Tuning a minibinder against L-threonylcarbamoyladenylate synthase

The target, L-threonylcarbamoyladenylate synthase from the Microgenomates group: MEIIKIEGTKPNELEVEKIKSFLDKGKIVVLPTETVYTFATDATNLDALKKIYELKGRDFSKPLHVVVSSIRMAQKYVYITPIAEKLAKRFLPGPLTLVLKKKKGRLPDLLTSNLPTLGIRIPDLPLNKIVSEKLKVPYTTTSANISGEANPYSIEQVLKQLSKEKQTFVDLMVDVGSLPQLKPSTLIDLTQSPPKILREGPISKKDLEKVIGKVI

The starting binder, 69 residues long: SSSDLDRYVRALIRLAKQEDDPERKVARYIEREIKDPDLKRFFRRQAKGLVRYYRRKRNGEDDDYDDDD

Folding the sequences together gives this model.
Amino acid sequence: MEIIKIEGTKPNELEVEKIKSFLDKGKIVVLPTETVYTFATDATNLDALKKIYELKGRDFSKPLHVVVSSIRMAQKYVYITPIAEKLAKRFLPGPLTLVLKKKKGRLPDLLTSNLPTLGIRIPDLPLNKIVSEKLKVPYTTTSANISGEANPYSIEQVLKQLSKEKQTFVDLMVDVGSLPQLKPSTLIDLTQSPPKILREGPISKKDLEKVIGKVI
Amino acid sequence: SSSDLDRYVRALIRLAKQEDDPERKVARYIEREIKDPDLKRFFRRQAKGLVRYYRRKRNGEDDDYDDDD
């Protein structure tokens, strides 16, 4: 396991290329977002996805969500509706995950737990946007925790949850220091009418309703 | 193989959604159809959770999203 420390708000080119190199090989990288530290891997790589589920002890009926660099990138994998465009314009980049109807055959069924939907996020952190653009395929965004345990806001908190065996699953950790203790992203299902909040995070029901009307 | 993994995911989810004895159907599929020992072990660990998830969904119970980001 290698640990790199990023001192600024943006990674330099060598840091980006290192992160991309690990992700290209289907390795598991601990990456921050503006909310929590996450386990990131190439979302097209089935063996890598299986390792994420094993590492977290996560039930594969619980889908994983992905980082994309833009709504244009997201359109390769999901159907973008007018409501999704309104929310993206107002709240993305940001701590909001949009659950949308997926395009068949574009990503492994393991990633989405064979559901007809995919959660997409554009985090409000320069690191995530730059890495996503360089990688050109989605990468996973799931809290870097053991399933059901506390959300991690530092690499120390990530390491405390992982046994010595589980630490061997992680190839790279990207340390940006302690994150502000924000809730994980707000999760909204846009595949139903009215849209449904699956989890309220930093963006409230009221915030969403101001943009798109009734939400349940 | 990777193509086998995704095929098993689809099959197990299909069985877990059934109302008639999904736990037994899922367990039987894992033991009879999955030959790779590593994949068999992976799916054995998942079987009860998978069946419980779809039972809760059929009953209108809330999903647990605490681990998502």

The binder's first and third helices meet a target surface that includes the helix bearing Leu46 and Lys50, the loop from Arg58 to Lys62, and the stretch from Pro108 to Asn114. Its acidic tail reaches toward target Arg121 and Arg199. All structures and changes in binding described here are computed, not measured. Each round tests a substitution in the reference, the best design so far.

Round 1. Would Phe43Tyr leave binding unaffected?

Result: No, predicted binding drops sharply. In the third helix, binder Phe43 rests against target Phe60, but with tyrosine the complex cannot be modelled reliably. The added hydroxyl may be unwelcome in this nonpolar contact. Phenylalanine stays.

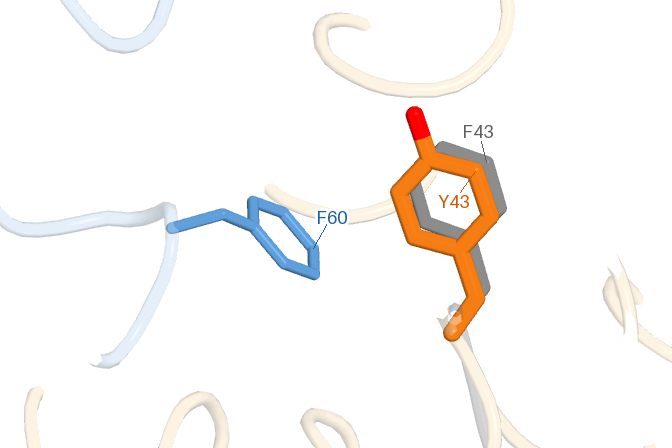
Phe43Tyr beside target Phe60, with the old side chain gray, the new one orange and target residues blue. Here and below, any dashes link polar atoms that lie close in one sampled model; the text counts only contacts that most of the models share.

Round 2. Suppose you can only afford variants that improve binding. Does Asp6Glu qualify?

Result: It doesn't; predicted binding is flat. At this first-helix position, both acids touch target Leu46, Pro108 and Asp109 and hydrogen-bond to the backbone of Asp109 and Leu110. Both also sit near Asp109's like charge, so the extra length apparently changes little. Aspartate stays.

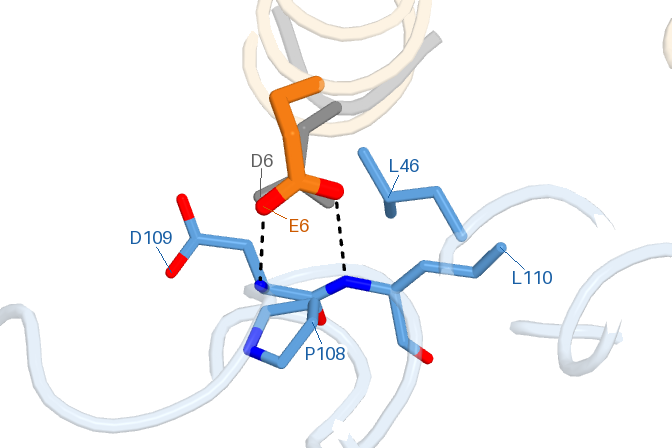
Asp6Glu with target Leu46, Pro108, Asp109 and Leu110.

Round 3. Does Leu50Val gain or lose affinity compared with the reference?

Result: It gains a great deal of predicted affinity. Binder Leu50, in the third helix, touches target Phe60 and Ser61 and makes a backbone hydrogen bond to Asp59. Valine gives up that bond but lies against all three residues, suggesting that a shorter side chain fits this loop more snugly. This variant becomes the reference.

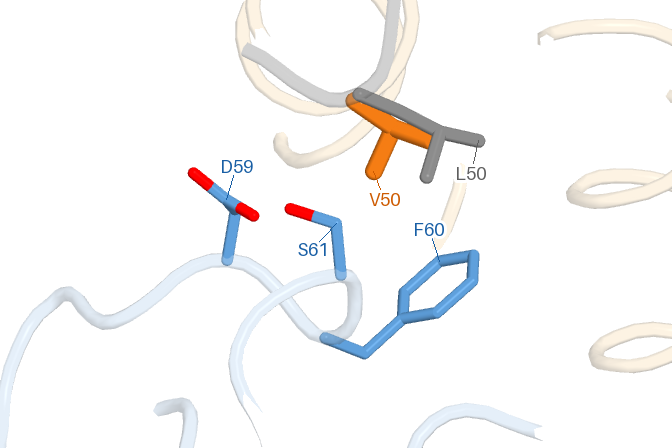
Leu50Val with target Asp59, Phe60 and Ser61.

Round 4. Is Leu39Tyr an upgrade?

Result: Yes, it is a predicted upgrade. Binder Leu39, early in the third helix, leans on target Lys50. Tyrosine keeps that contact and adds a hydrogen bond to target Asp47. A ring tipped with a hydroxyl plausibly suits a spot offering both lysine's hydrocarbon stem and a carboxylate. Tyr39 joins Val50 in the reference.

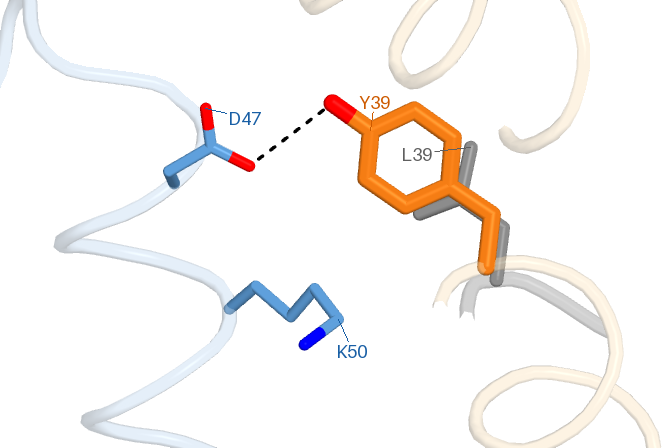
Leu39Tyr with target Asp47 and Lys50.

Round 5. Arg14Glu would impair recognition of the target. True?

Result: Not true; modelled recognition stays steady. Binder Arg14, in the first helix, has no consistent contact with the target, and glutamate only grazes target Asn114. The position is probably too peripheral for the charge reversal to matter. Arginine stays.

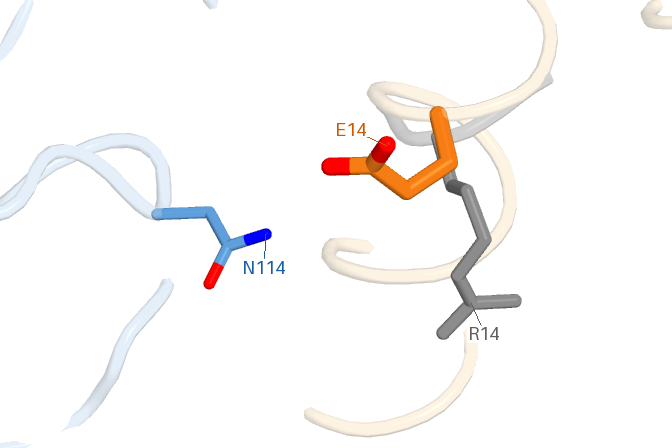
Arg14Glu near target Asn114.

Round 6. Is it true that Tyr53Arg would leave binding unaffected?

Result: Yes, predicted binding is essentially unaffected. Binder Tyr53, in the third helix, lies against target Ser61 and Lys62. Arginine keeps both contacts and adds a hydrogen bond to Ser61's backbone, while the binder's tail trades some hydrogen bonds for salt bridges. These changes bring no net benefit, and tyrosine stays.

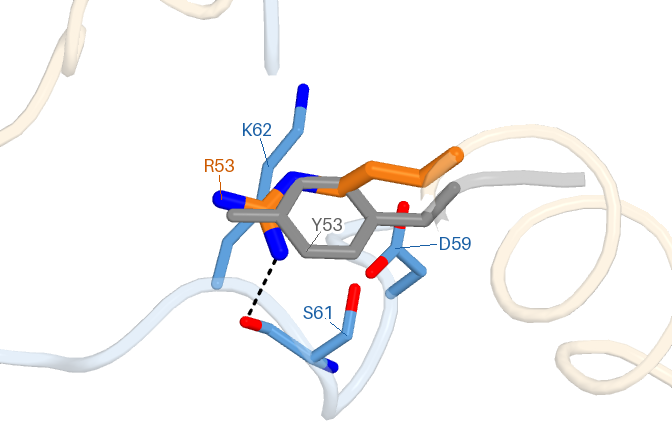
Tyr53Arg with target Asp59, Ser61 and Lys62.

Round 7. If only improvements are worth your budget, does Phe42Tyr qualify?

Result: It doesn't; predicted binding falls steeply. From the third helix, binder Phe42 nestles among the target's Lys50, Tyr53, Glu54 and Phe60. The tyrosine variant yields no trustworthy placement on the target, perhaps because this pocket closely matches an unsubstituted ring. Phenylalanine stays.

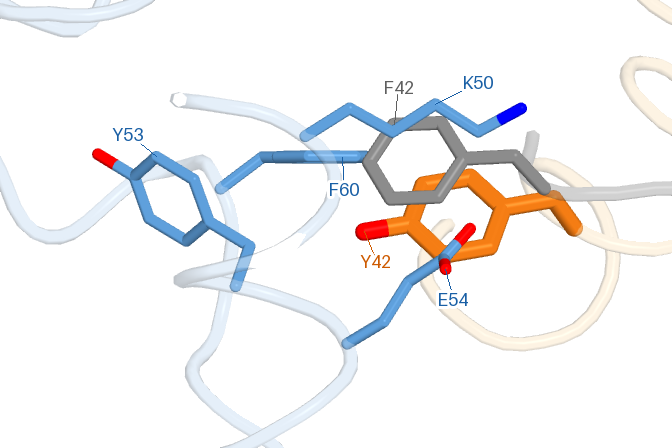
Phe42Tyr with target Lys50, Tyr53, Glu54 and Phe60.

Round 8. Does Phe42Leu gain or lose affinity?

Result: It loses much of its predicted affinity, and again no dependable complex emerges. Leucine is nonpolar but lacks the broad, flat face that Phe42 offers target Tyr53 and Phe60. Together with the previous round, this suggests that neither aromaticity nor hydrophobicity alone is enough here. The reference is unchanged.

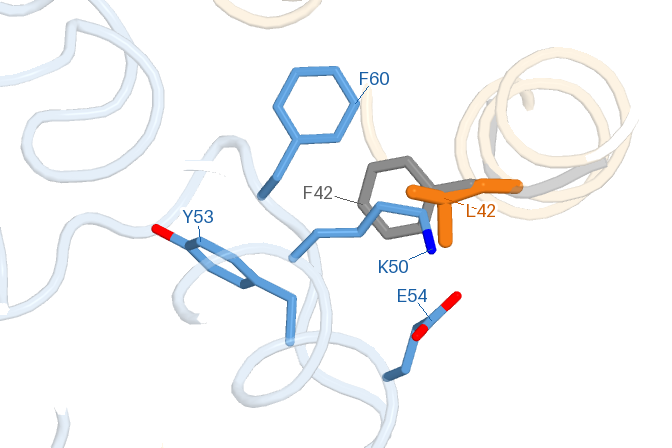
Phe42Leu, laid onto the reference's pose, with target Lys50, Tyr53, Glu54 and Phe60.

Round 9. Is Asp69Ser an upgrade over the reference?

Result: No, it is predicted to be a sideways move. Asp69, the binder's last residue, forms a salt bridge with target Arg121 and hydrogen bonds with Thr35, Thr141 and Ser185. Serine loses the salt bridge but hydrogen-bonds to all four, largely through its backbone, which may compensate. Aspartate stays.

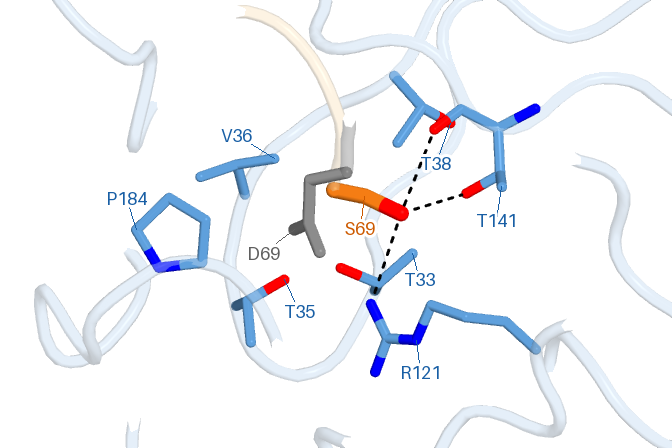
Asp69Ser with target residues including Thr35, Val36, Arg121, Thr141 and Pro184.

Round 10. Gly49Leu would impair recognition. True?

Result: True, modelled recognition is badly impaired. Binder Gly49, in the third helix, just brushes target Asp59. Leucine presses against that residue, while binder Phe42 loses touch with target Phe60. The added bulk may wedge the helix away from the loop, so a new contact can cost more than it brings. Glycine stays.

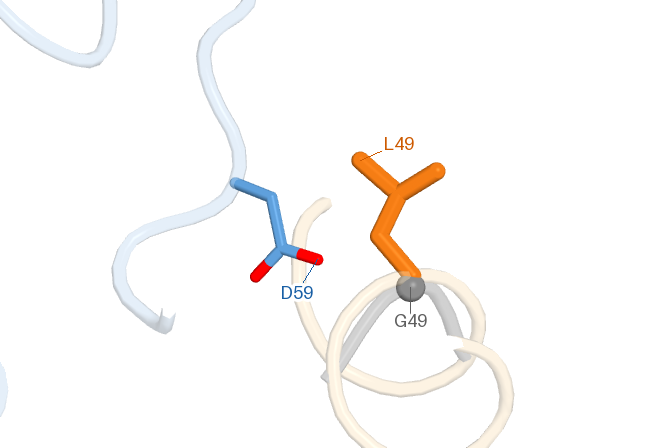
Gly49Leu beside target Asp59.

Round 11. Would binding be unaffected by Ile13Met?

Result: No, it is expected to drop sharply. Binder Ile13, in the first helix, sits against target Phe60 and Ser113. Methionine keeps both and also reaches Ser61 and Asn114, so the contacts do not explain the loss. Its greater flexibility is one possible cost. Isoleucine stays.

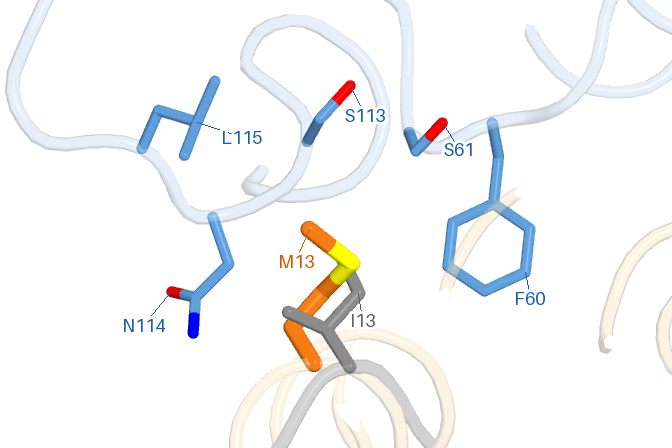
Ile13Met with target Phe60, Ser61, Ser113, Asn114 and Leu115.

Round 12. On a budget reserved for better binders, does Asp66Gln qualify?

Result: It doesn't; computed binding is flat. At this position in the binder's tail, either residue only skims target Asn151 and Arg199. Binder Asp69 picks up a salt bridge to Arg199, without evident benefit. The charge at position 66 seems dispensable, but aspartate stays.

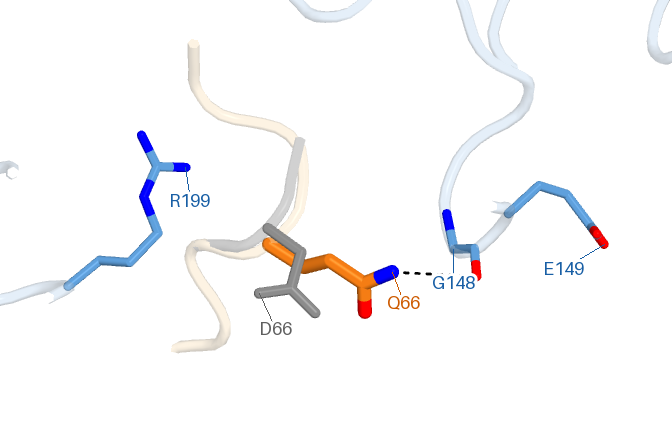
Asp66Gln with target Gly148, Glu149 and Arg199.

Round 13. Does Asp6Pro gain or lose affinity against the reference?

Result: It loses predicted affinity by a wide margin, and its position on the target becomes uncertain. Unlike aspartate and glutamate, proline has no side-chain group to hydrogen-bond with the backbone of target Asp109 and Leu110. It may also distort the first helix. Either cost could outweigh removing the like charge near Asp109. Aspartate stays.

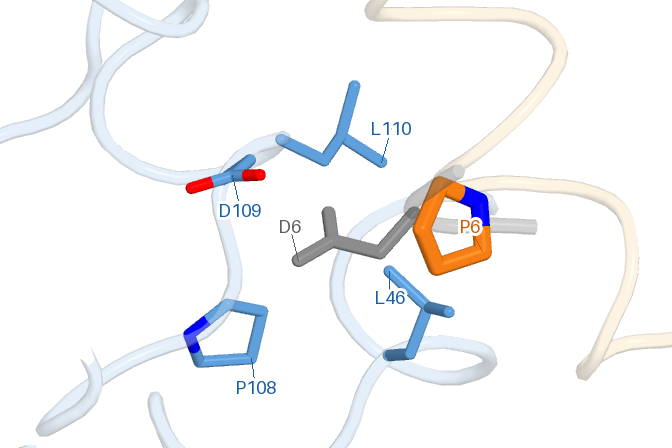
Asp6Pro with target Leu46, Pro108, Asp109 and Leu110.

Round 14. Is Val9Ile an upgrade?

Result: No, it is a large predicted downgrade. Binder Val9, in the first helix, fits against target Phe60 and Leu110. Isoleucine adds just one carbon, yet no convincing bound arrangement is found. This hydrophobic spot probably has no room to spare. Valine stays.

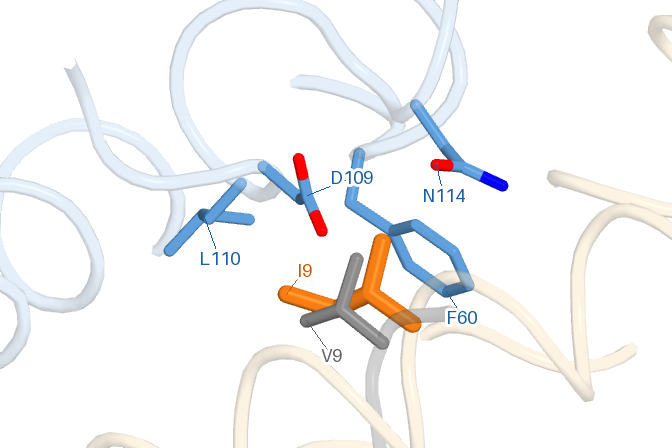
Val9Ile with target Phe60, Asp109, Leu110 and Asn114.

Round 15. Tyr53His would impair recognition. True?

Result: Not true; recognition is predicted to improve. Binder Tyr53 touches target Ser61 and Lys62, whereas histidine touches only Ser61. The binder's tail loses some hydrogen bonds and gains salt bridges, from Asp67 to target Lys56 and from Asp69 to target Arg199. Arginine caused a similar trade without benefit, so the contacts leave this gain unexplained, though a compact ring may suit the spot. His53 enters the reference.

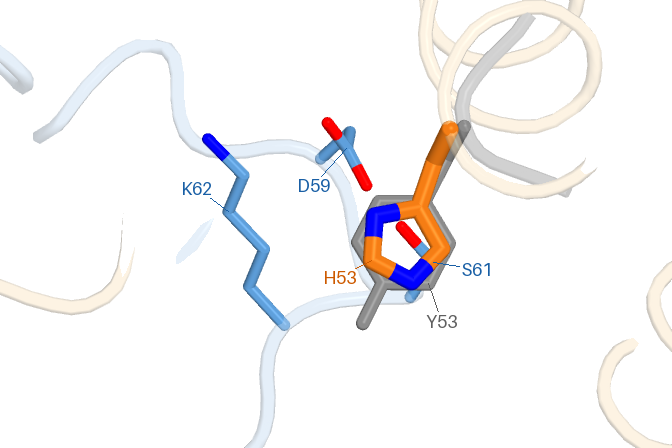
Tyr53His with target Asp59, Ser61 and Lys62.

Round 16. Is it true that Leu5Arg would leave binding unaffected?

Result: No, predicted binding drops greatly. Binder Leu5, in the first helix, lies against target Leu46 and Lys50. The variant is modelled in a different pose, with arginine hydrogen-bonding to the backbone of target Ser178. A positive charge beside Lys50, replacing a hydrophobic contact, probably disfavors the original arrangement. Leucine stays.

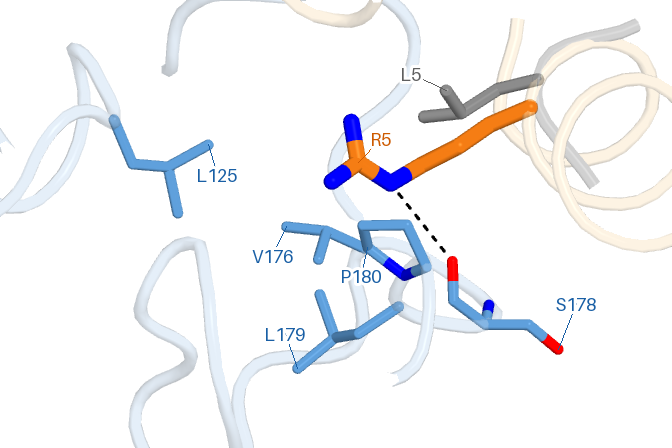
Leu5Arg, with the reference laid onto the variant's pose, near target Leu125, Val176, Ser178, Leu179 and Pro180.

The best design carries Leu39Tyr, Leu50Val and Tyr53His, and is predicted to bind far better than the start, with a confidently modelled interface.

Its sequence: SSSDLDRYVRALIRLAKQEDDPERKVARYIEREIKDPDYKRFFRRQAKGVVRHYRRKRNGEDDDYDDDD

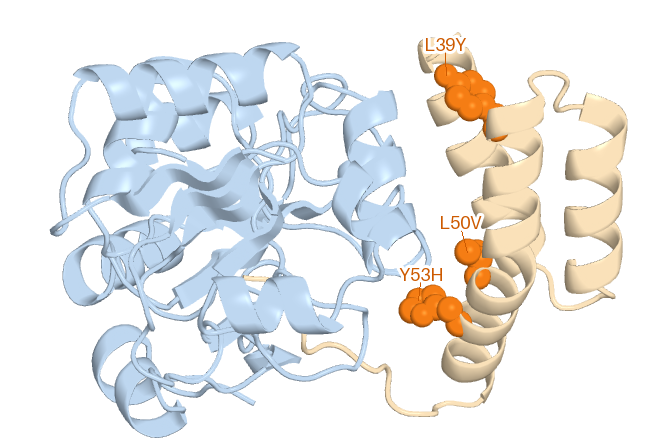
The whole final complex, with the target pale blue, the binder pale orange and side chains that differ from the start as orange spheres.

The predictions favor a closely fitted nonpolar cluster around target Phe60, built from binder Val9, Ile13, Phe42, Phe43 and Val50. They prefer phenylalanine at 42 and 43, beta-branched side chains of just the present size at 9, 13 and 50, and glycine over leucine at 49.

Around that core, they favor leucine at binder position 5 against target Leu46 and Lys50, either acid at 6 to bond with the backbone of target Asp109 and Leu110, tyrosine at 39 to reach target Asp47, and histidine at 53 beside target Ser61. Positions 14, 66 and 69 appear more forgiving, though each saw only one polar alternative.

The changes they disfavor are added length, bulk or hydroxyls in the core, loss of the ring at 42, proline at 6 and arginine at 5. Against this target, a close fit appears to count for more than extra contacts.